The target is an Ig-like domain-containing protein from Araneoidea, possibly a single domain of it.

Target sequence: MRRNVPQLVLRLGSKLRHFRIQEGNDVYMECDIRANPWVTEIGWMFEGRELHTNVSAGLIISNQSLVLQRVQRTNRGHYTCSASNTEGMGESKPLYLSIQCKYIFVPISASVLHPLIF

Starting nanobody (the binder), numbered sequentially along the chain: QVQLQESGGGLVQAGGSLRLTCALSERISKYYAMGWFRQPPGKEREFVASLGRFSGRTHYTDSVKGRFTISRDNAENTLYLQMNSLKTEDTAVYYCAALRNYLRTSVSDVDYWGQGTQVTVSS

The two are predicted to dock like this:
């Protein structure tokens, strides 16, 4: 295999790609890396800020995976993964994480349809 | 366009401590691993320490292990070298450097250099 800077693709986990993500859901992302020689560092970014594991915030990074537990609307935004090897640094295209707010369903009373409303 | 600027050098007695600072441009801080090199009097420039871009991984030349600590403050775009237990052989001009990777420690691997700051350790 030819020597190259890392090439990275950031994806939602395969089970998540077909579902609407709502507040309170758990989300995971995978960083698919092609590199020769293999990478010596991997980093994660959210809206230009570095991410590090923070269990109290539900943020867990393990190697090529990022888990967001109990996501909130504030987790909406662009994520990237980056990596370096002895040839240099590569970065993924941004992945936008869309999160739907939970709706409180308020049932409309049957009286709204009552005939006295003429 | 100054991309790296060292400060904090000076005269110090053997056994003393000194902290070097390197102000980084936002671009250098974002995209590069960092290193410190030094040039002792009458010698070629040599590697001292490096710090990875993402992982906090470090690499040190053997003669400074346990005495020097490289660190970075990303909020301030600032690189540091804490030098403790200084010896007269640590006398050199110290250079801040931008690296492709923290394991690329040859002088020819450096993409950008600072201007240098003199450290003199007297006995």
């Amino acid at each position: 295999m030819r020597r190259n800077v890392p090439q990275l693709v950031l994806r939602l986990g395969s089970k998540l790609r077909h579902f609407r993500i709502q507040e309170g859901n758990d989300v995971y992302m995978e960083c698919d890396i092609r590199a020769n020689p293999w990478v010596t560092e991997i980093g994660w970014m959210f809206e230009g800020r570095e991410l590090h594991t923070n269990v109290s915030a539900g943020l867990i990074i393990s190697n090529q995976s990022l888990v967001l537990q109990r996501v909130q609307r504030t987790n909406r935004g662009h994520y990237t993964c980056s990596a370096s090897n002895t040839e240099g640094m590569g970065e993924s295209k941004p992945l936008y994480l869309s999160i739907q707010c939970k709706y409180i369903f308020v049932p409309i009373s049957a009286s709204v349809l009552h005939p006295l409303i003429f | 366009q100054v991309q790296l600027q060292e400060s904090g050098g000076g005269l110090v007695q053997a056994g003393g401590s000194l902290r070097l600072t390197c102000a980084l441009s936002e671009r250098i801080s974002k995209y590069y691993a960092m290193g410190w090199f030094r040039q002792p009097p009458g010698k070629e420039r040599e590697f001292v320490a490096s710090l990875g871009r993402f992982s906090g991984r470090t690499h040190y030349t053997d003669s400074v292990k346990g005495r020097f600590t490289i660190s970075r403050d990303n909020a301030e775009n600032t690189l540091y070298l804490q030098m403790n237990s200084l010896k007269t052989e640590d006398t050199a001009v110290y250079y801040c450097a931008a690296l492709r990777n923290y394991l690329r420690t040859s002088v020819s691997d450096v993409d950008y250099w600072g201007q240098g700051t003199q450290v003199t350790v007297s006995s």

All structures and binding effects here come from computation rather than measurement.

## Variant 1: Y31E, F54H, S55K

With Y31E in CDR1 and F54H and S55K in CDR2, predicted affinity is far lower than for the starting design. No reliable pose emerges. Originally, binder Tyr31 and Phe54 rest against target Met89, Phe54 covers neighboring strand residues, and binder Ser55 hydrogen-bonds to target Glu41. Polar or charged replacements may suit this patch poorly, though their effects cannot be separated.

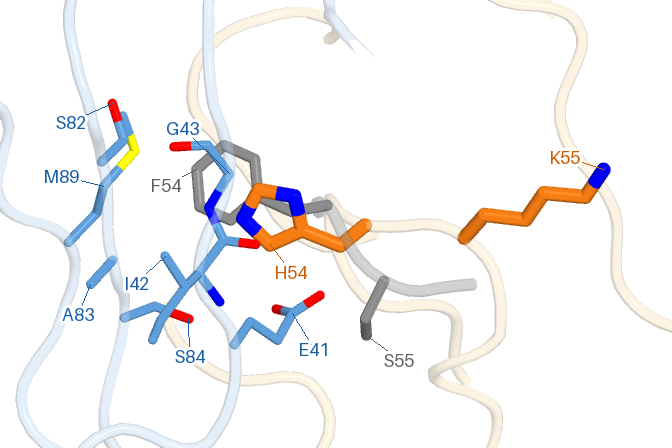
F54H and S55K are overlaid on the earlier pose near target Glu41 and Met89, with old side chains gray, new ones orange and target residues blue. Only one of the repeated predictions is pictured each time, with dashes for its possible hydrogen bonds; some don't hold up in repeat predictions, and the text doesn't count them.

## Variant 2: F54L

F54L alone gives a better predicted binder. The new leucine keeps the backbone hydrogen bond to target Glu41 and still lies against Glu41, Ser82, Ala83 and Met89, while giving up Ile42 and Gly43. A smaller hydrophobic side chain may fit this strand surface more comfortably than a ring. This becomes the running best.

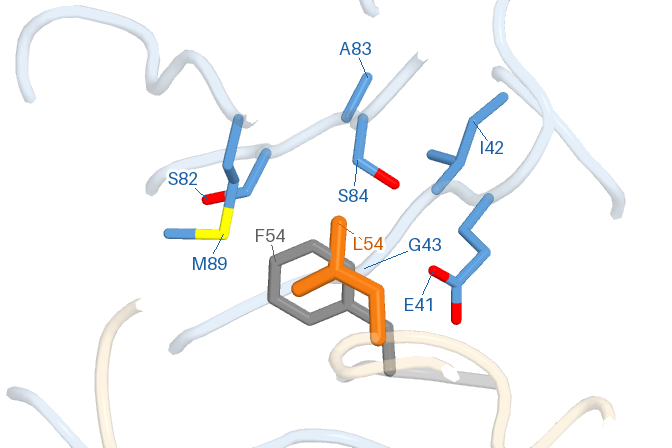
F54L is shown with target Glu41, Ser82, Ala83 and Met89.

## Variant 3: Y102F

The CDR3 edit Y102F leaves computed binding essentially unchanged. Either ring leans on target Glu41, suggesting that the hydroxyl adds little. The running best keeps Tyr102.

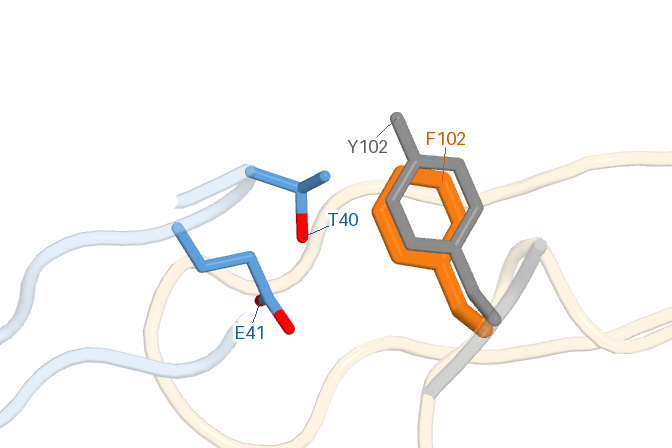
Y102F is shown beside target Thr40 and Glu41.

## Variant 4: G52N, R57S, Y102V

Computed binding goes down sharply with G52N and R57S in CDR2 plus Y102V, and the complex cannot be modelled with confidence. In the running best, binder Gly52 grazes target Glu41, Arg57 brushes target Thr40 and Glu41, and Tyr102 rests on Glu41. Crowding at position 52 or lost coverage from the shorter side chains could be responsible. None is kept.

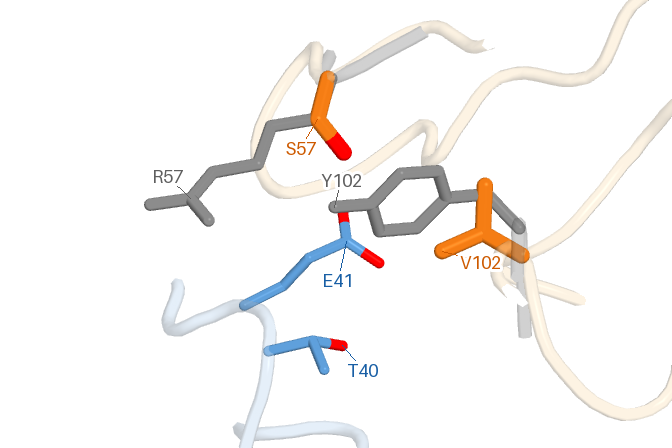
Y102V and R57S are overlaid on the earlier pose near target Thr40 and Glu41.

## Variant 5: R100K

R100K, in CDR3, is predicted to be advantageous. The arginine only skims the target from Asn85 to Gly88, whereas lysine settles against Glu87, and binder Leu54 gains contact with target Ser84. The slimmer side chain may fit this acidic loop better while preserving positive charge. The running best now carries F54L and R100K.

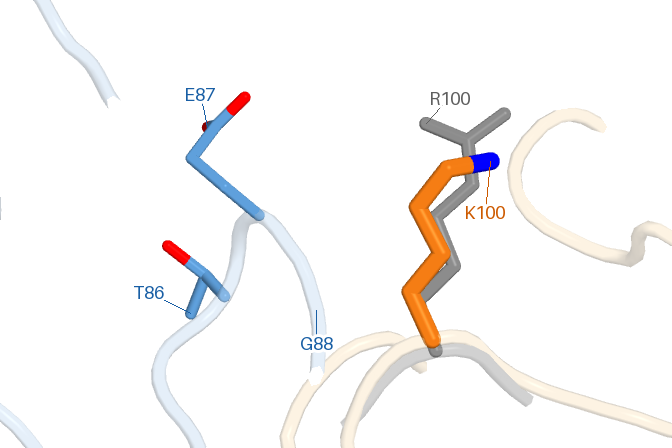
R100K is shown with target Thr86, Glu87 and Gly88.

## Variant 6: G52S, N101T, R104F

Combining G52S with the CDR3 edits N101T and R104F makes a much poorer predicted binder. Its placement is uncertain. Binder Asn101 had hydrogen-bonded to target Thr40, Ser84 and the Asn85 backbone, while binder Arg104 engaged target Thr86 and Glu87. Disturbing this polar network is a plausible cause, as is adding a side chain at position 52. All are dropped.

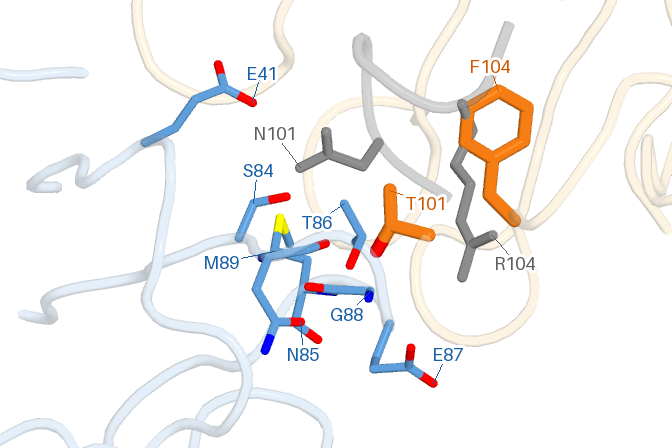
N101T and R104F are overlaid on the earlier pose near target Ser84, Asn85, Thr86 and Glu87.

## Variant 7: L54E

For L54E, predicted affinity is much lower. No dependable pose remains. The edit replaces a hydrophobic contact with a carboxylate beside target Met89 and Glu41, where burial and charge repulsion would probably both be costly. Leu54 stays.

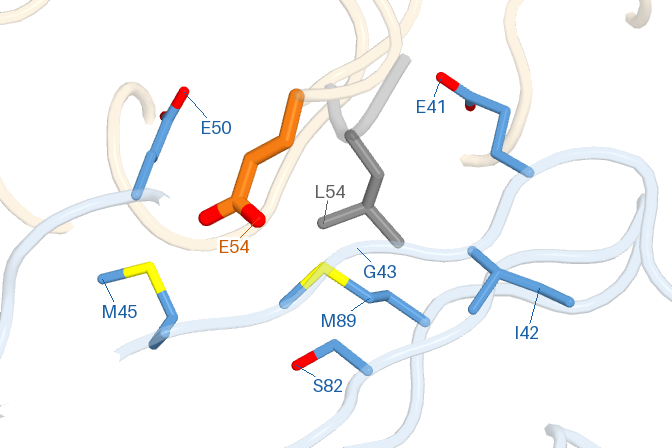
L54E is overlaid on the earlier pose near target Glu41, Glu50 and Met89.

## Variant 8: V107P

V107P is predicted to be tolerated, with no clear gain. Neither valine nor proline makes lasting target contact from this CDR3 position, which may explain the indifference. The edit is not carried forward.

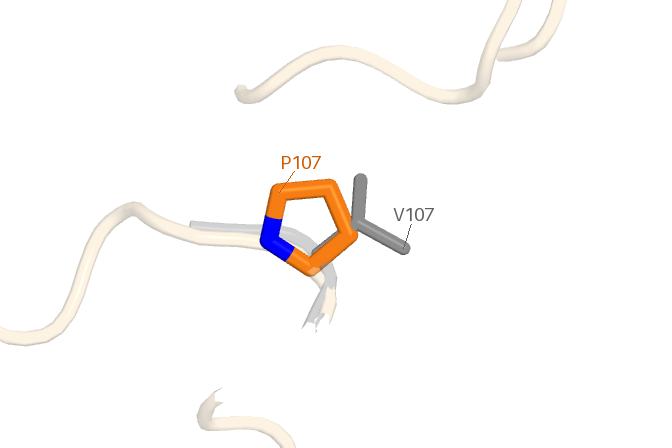
V107P is shown with no target residue close enough to draw.

## Variant 9: S55A

Predicted affinity stays about level with S55A. Alanine loses the serine's side-chain hydrogen bond to target Glu41 but keeps the backbone bond, and binder Gly56 and Arg57 gain backbone bonds to Glu41. These may offset both that loss and lapsed contacts from binder Asn101 to target Ser84 and binder Leu103 to target Thr40. The running best retains Ser55.

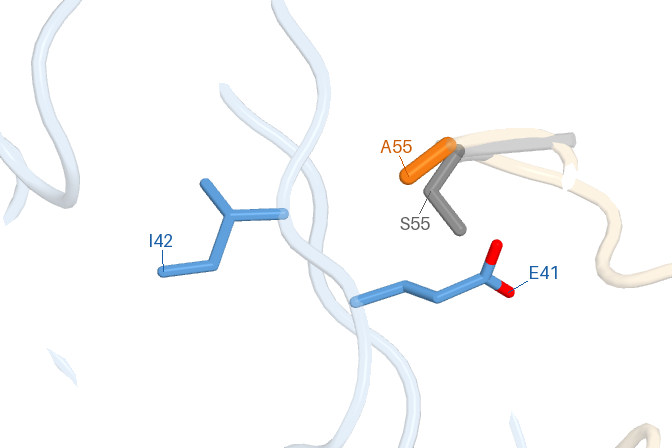
S55A is shown beside target Glu41 and Ile42.

## Variant 10: Y31F

Y31F is predicted to be severely damaging. The binder no longer finds a convincing pose. Its Tyr31 lies against target Met89, something phenylalanine should also manage, so the contacts do not explain why removing the hydroxyl matters. Tyr31 stays.

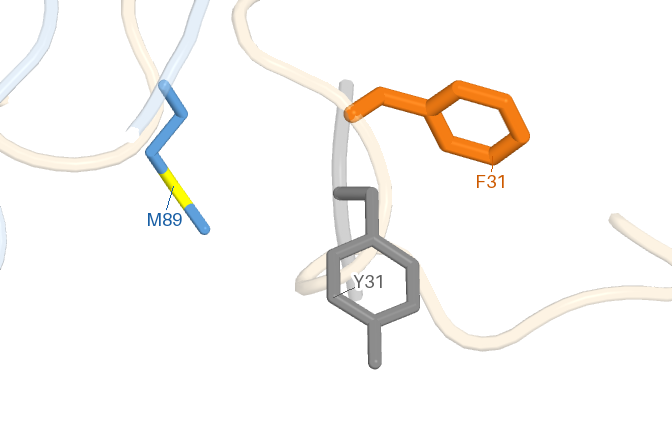
Y31F is overlaid on the earlier pose beside target Met89.

## Variant 11: R104G

With R104G, computed binding goes down steeply. The predicted arrangement is unreliable. Binder Arg104 had rested on target Thr86, hydrogen-bonded to its backbone and formed a salt bridge with Glu87, despite lying near the like-charged target Arg3. Glycine offers no side chain for these contacts and may also loosen CDR3. It is set aside.

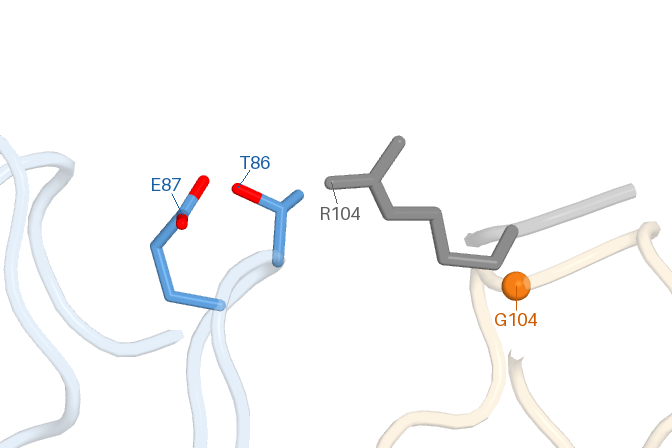
R104G is shown with target Thr86 and Glu87.

## Variant 12: R104E

R104E yields a far poorer predicted binder. Glutamate still touches target Thr86, but the hydrogen bond and salt bridge disappear. Binder Leu54 and Asn101 also lose target Ser84, and binder Arg57 loses its bond to the target Thr40 backbone. Repulsion from target Glu87 may shift the whole interface. The running best is unchanged.

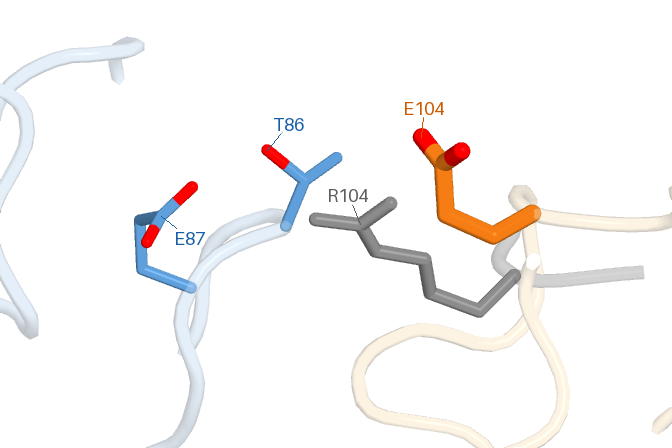
R104E is shown beside target Thr86 and Glu87.

## Variant 13: L54R

Predicted affinity is far lower with L54R. No trustworthy pose is found. Since glutamate also fares badly here, the patch around target Ala83 and Met89 appears to favor a hydrophobic side chain over either charge, despite the acidic residues nearby. Leu54 remains.

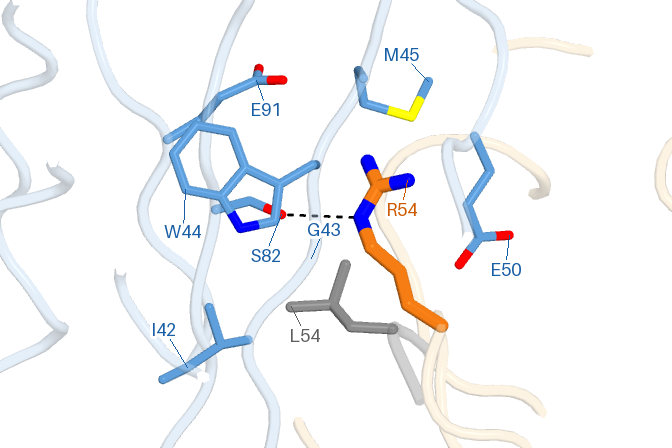
L54R is overlaid near target Ile42, Glu50, Ser82 and Glu91.

## Variant 14: R53K, Y102R, L103A

Together, R53K in CDR2 and Y102R and L103A in CDR3 are predicted to be very damaging. The binder's position becomes uncertain. Its Arg53 had formed a salt bridge with target Glu50, while Tyr102 and Leu103 covered target Glu41 and Thr40. Lysine keeps the charge with different reach, and the other edits remove a ring and hydrophobic bulk. Any could contribute, and none is adopted.

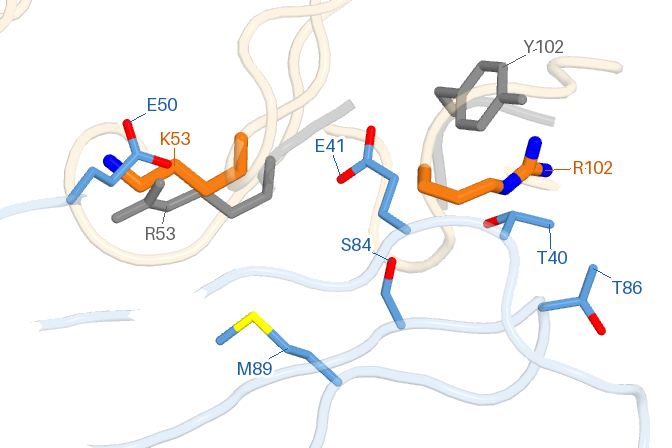
Y102R and R53K are shown with target Thr40, Glu41 and Glu50.

## Variant 15: K30R, M34G, R104L

Computed binding goes up with K30R and M34G in CDR1 plus R104L. Binder Arg30 brushes target Glu91 as well as the Met89 that lysine grazed, and position 34 has no persistent target contact before or after. Binder Leu104 stays against target Thr86, giving up arginine's hydrogen bond and salt bridge but also its charge near target Arg3. Binder Lys100 adds target Gly88, while binder Leu54 loses target Ser84.

Unlike glycine or glutamate, leucine may cover Thr86 without repelling Glu87, though no single edit can be credited. All three join the running best.

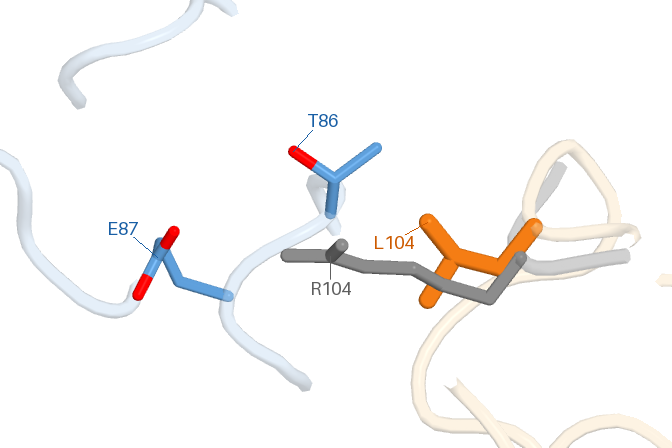
R104L is shown with target Thr86 and Glu87.

## Variant 16: G52D

G52D makes a much poorer predicted binder. No credible pose results. Binder Gly52 sits at the edge of target Glu41, where aspartate would add bulk and like charge. Asparagine and serine also appeared in unfavorable combinations, consistent with a need for glycine's size or backbone freedom. Gly52 stays.

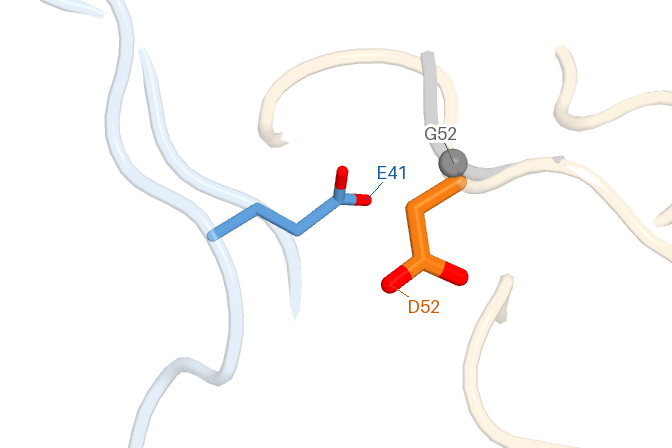
G52D is overlaid on the earlier pose beside target Glu41.

## Variant 17: L54F, N101G, L103Q

With L54F, N101G and L103Q, predicted affinity is far lower. The complex has no well-supported pose. Glycine removes binder Asn101's hydrogen-bonding side chain, and glutamine makes binder Leu103's contact with target Thr40 polar. Phe54 supported a pose in the starting design, so the CDR3 edits are plausible contributors, though neither is isolated. The running best stands.

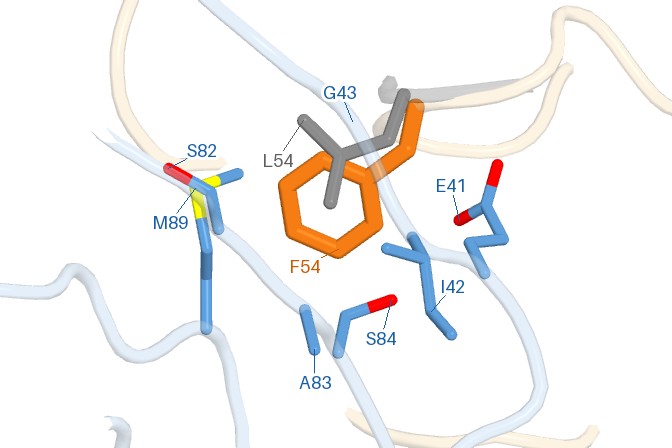
L54F is overlaid on the earlier pose near target Glu41, Ala83 and Met89.

## The resulting design

The best design overall is variant 15, carrying K30R, M34G, F54L, R100K and R104L. Its predicted affinity is far higher than that of the start, and its interface is modelled with confidence.

Final sequence: QVQLQESGGGLVQAGGSLRLTCALSERISRYYAGGWFRQPPGKEREFVASLGRLSGRTHYTDSVKGRFTISRDNAENTLYLQMNSLKTEDTAVYYCAALKNYLLTSVSDVDYWGQGTQVTVSS

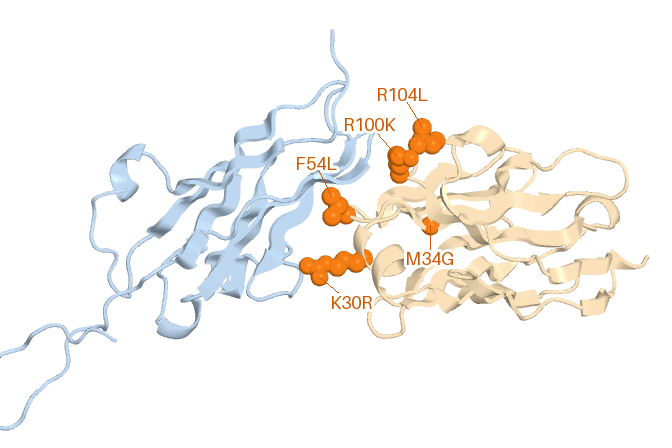
The whole final complex shows the target in pale blue and the binder in pale orange, with side chains that differ from the start as orange spheres.

## What the target wants

On the target's strands, the predictions favor a moderately sized hydrophobic residue at binder position 54, with leucine covering Glu41, Ile42, Ser82, Ala83 and Met89. They favor tyrosine at 31, also against target Met89, and glycine at 52. Binder positions 54 and 55 make backbone hydrogen bonds to target Glu41, with serine or alanine acceptable at 55. Either tyrosine or phenylalanine serves at 102.

Along the target's Thr86–Glu87 loop, the predictions favor lysine over arginine at binder position 100, and a side chain at 104 that covers Thr86 without negative charge, such as leucine or arginine.

The best model also retains binder Asn101's hydrogen bonds to target Thr40, Ser84 and Asn85, binder Arg57 and Leu103 at target Thr40, and binder Arg53 and framework Asn74 at target Glu50. Their individual importance is untested.

The predictions disfavor either charge at binder position 54, aspartate at 52, phenylalanine at 31, and glycine or glutamate at 104.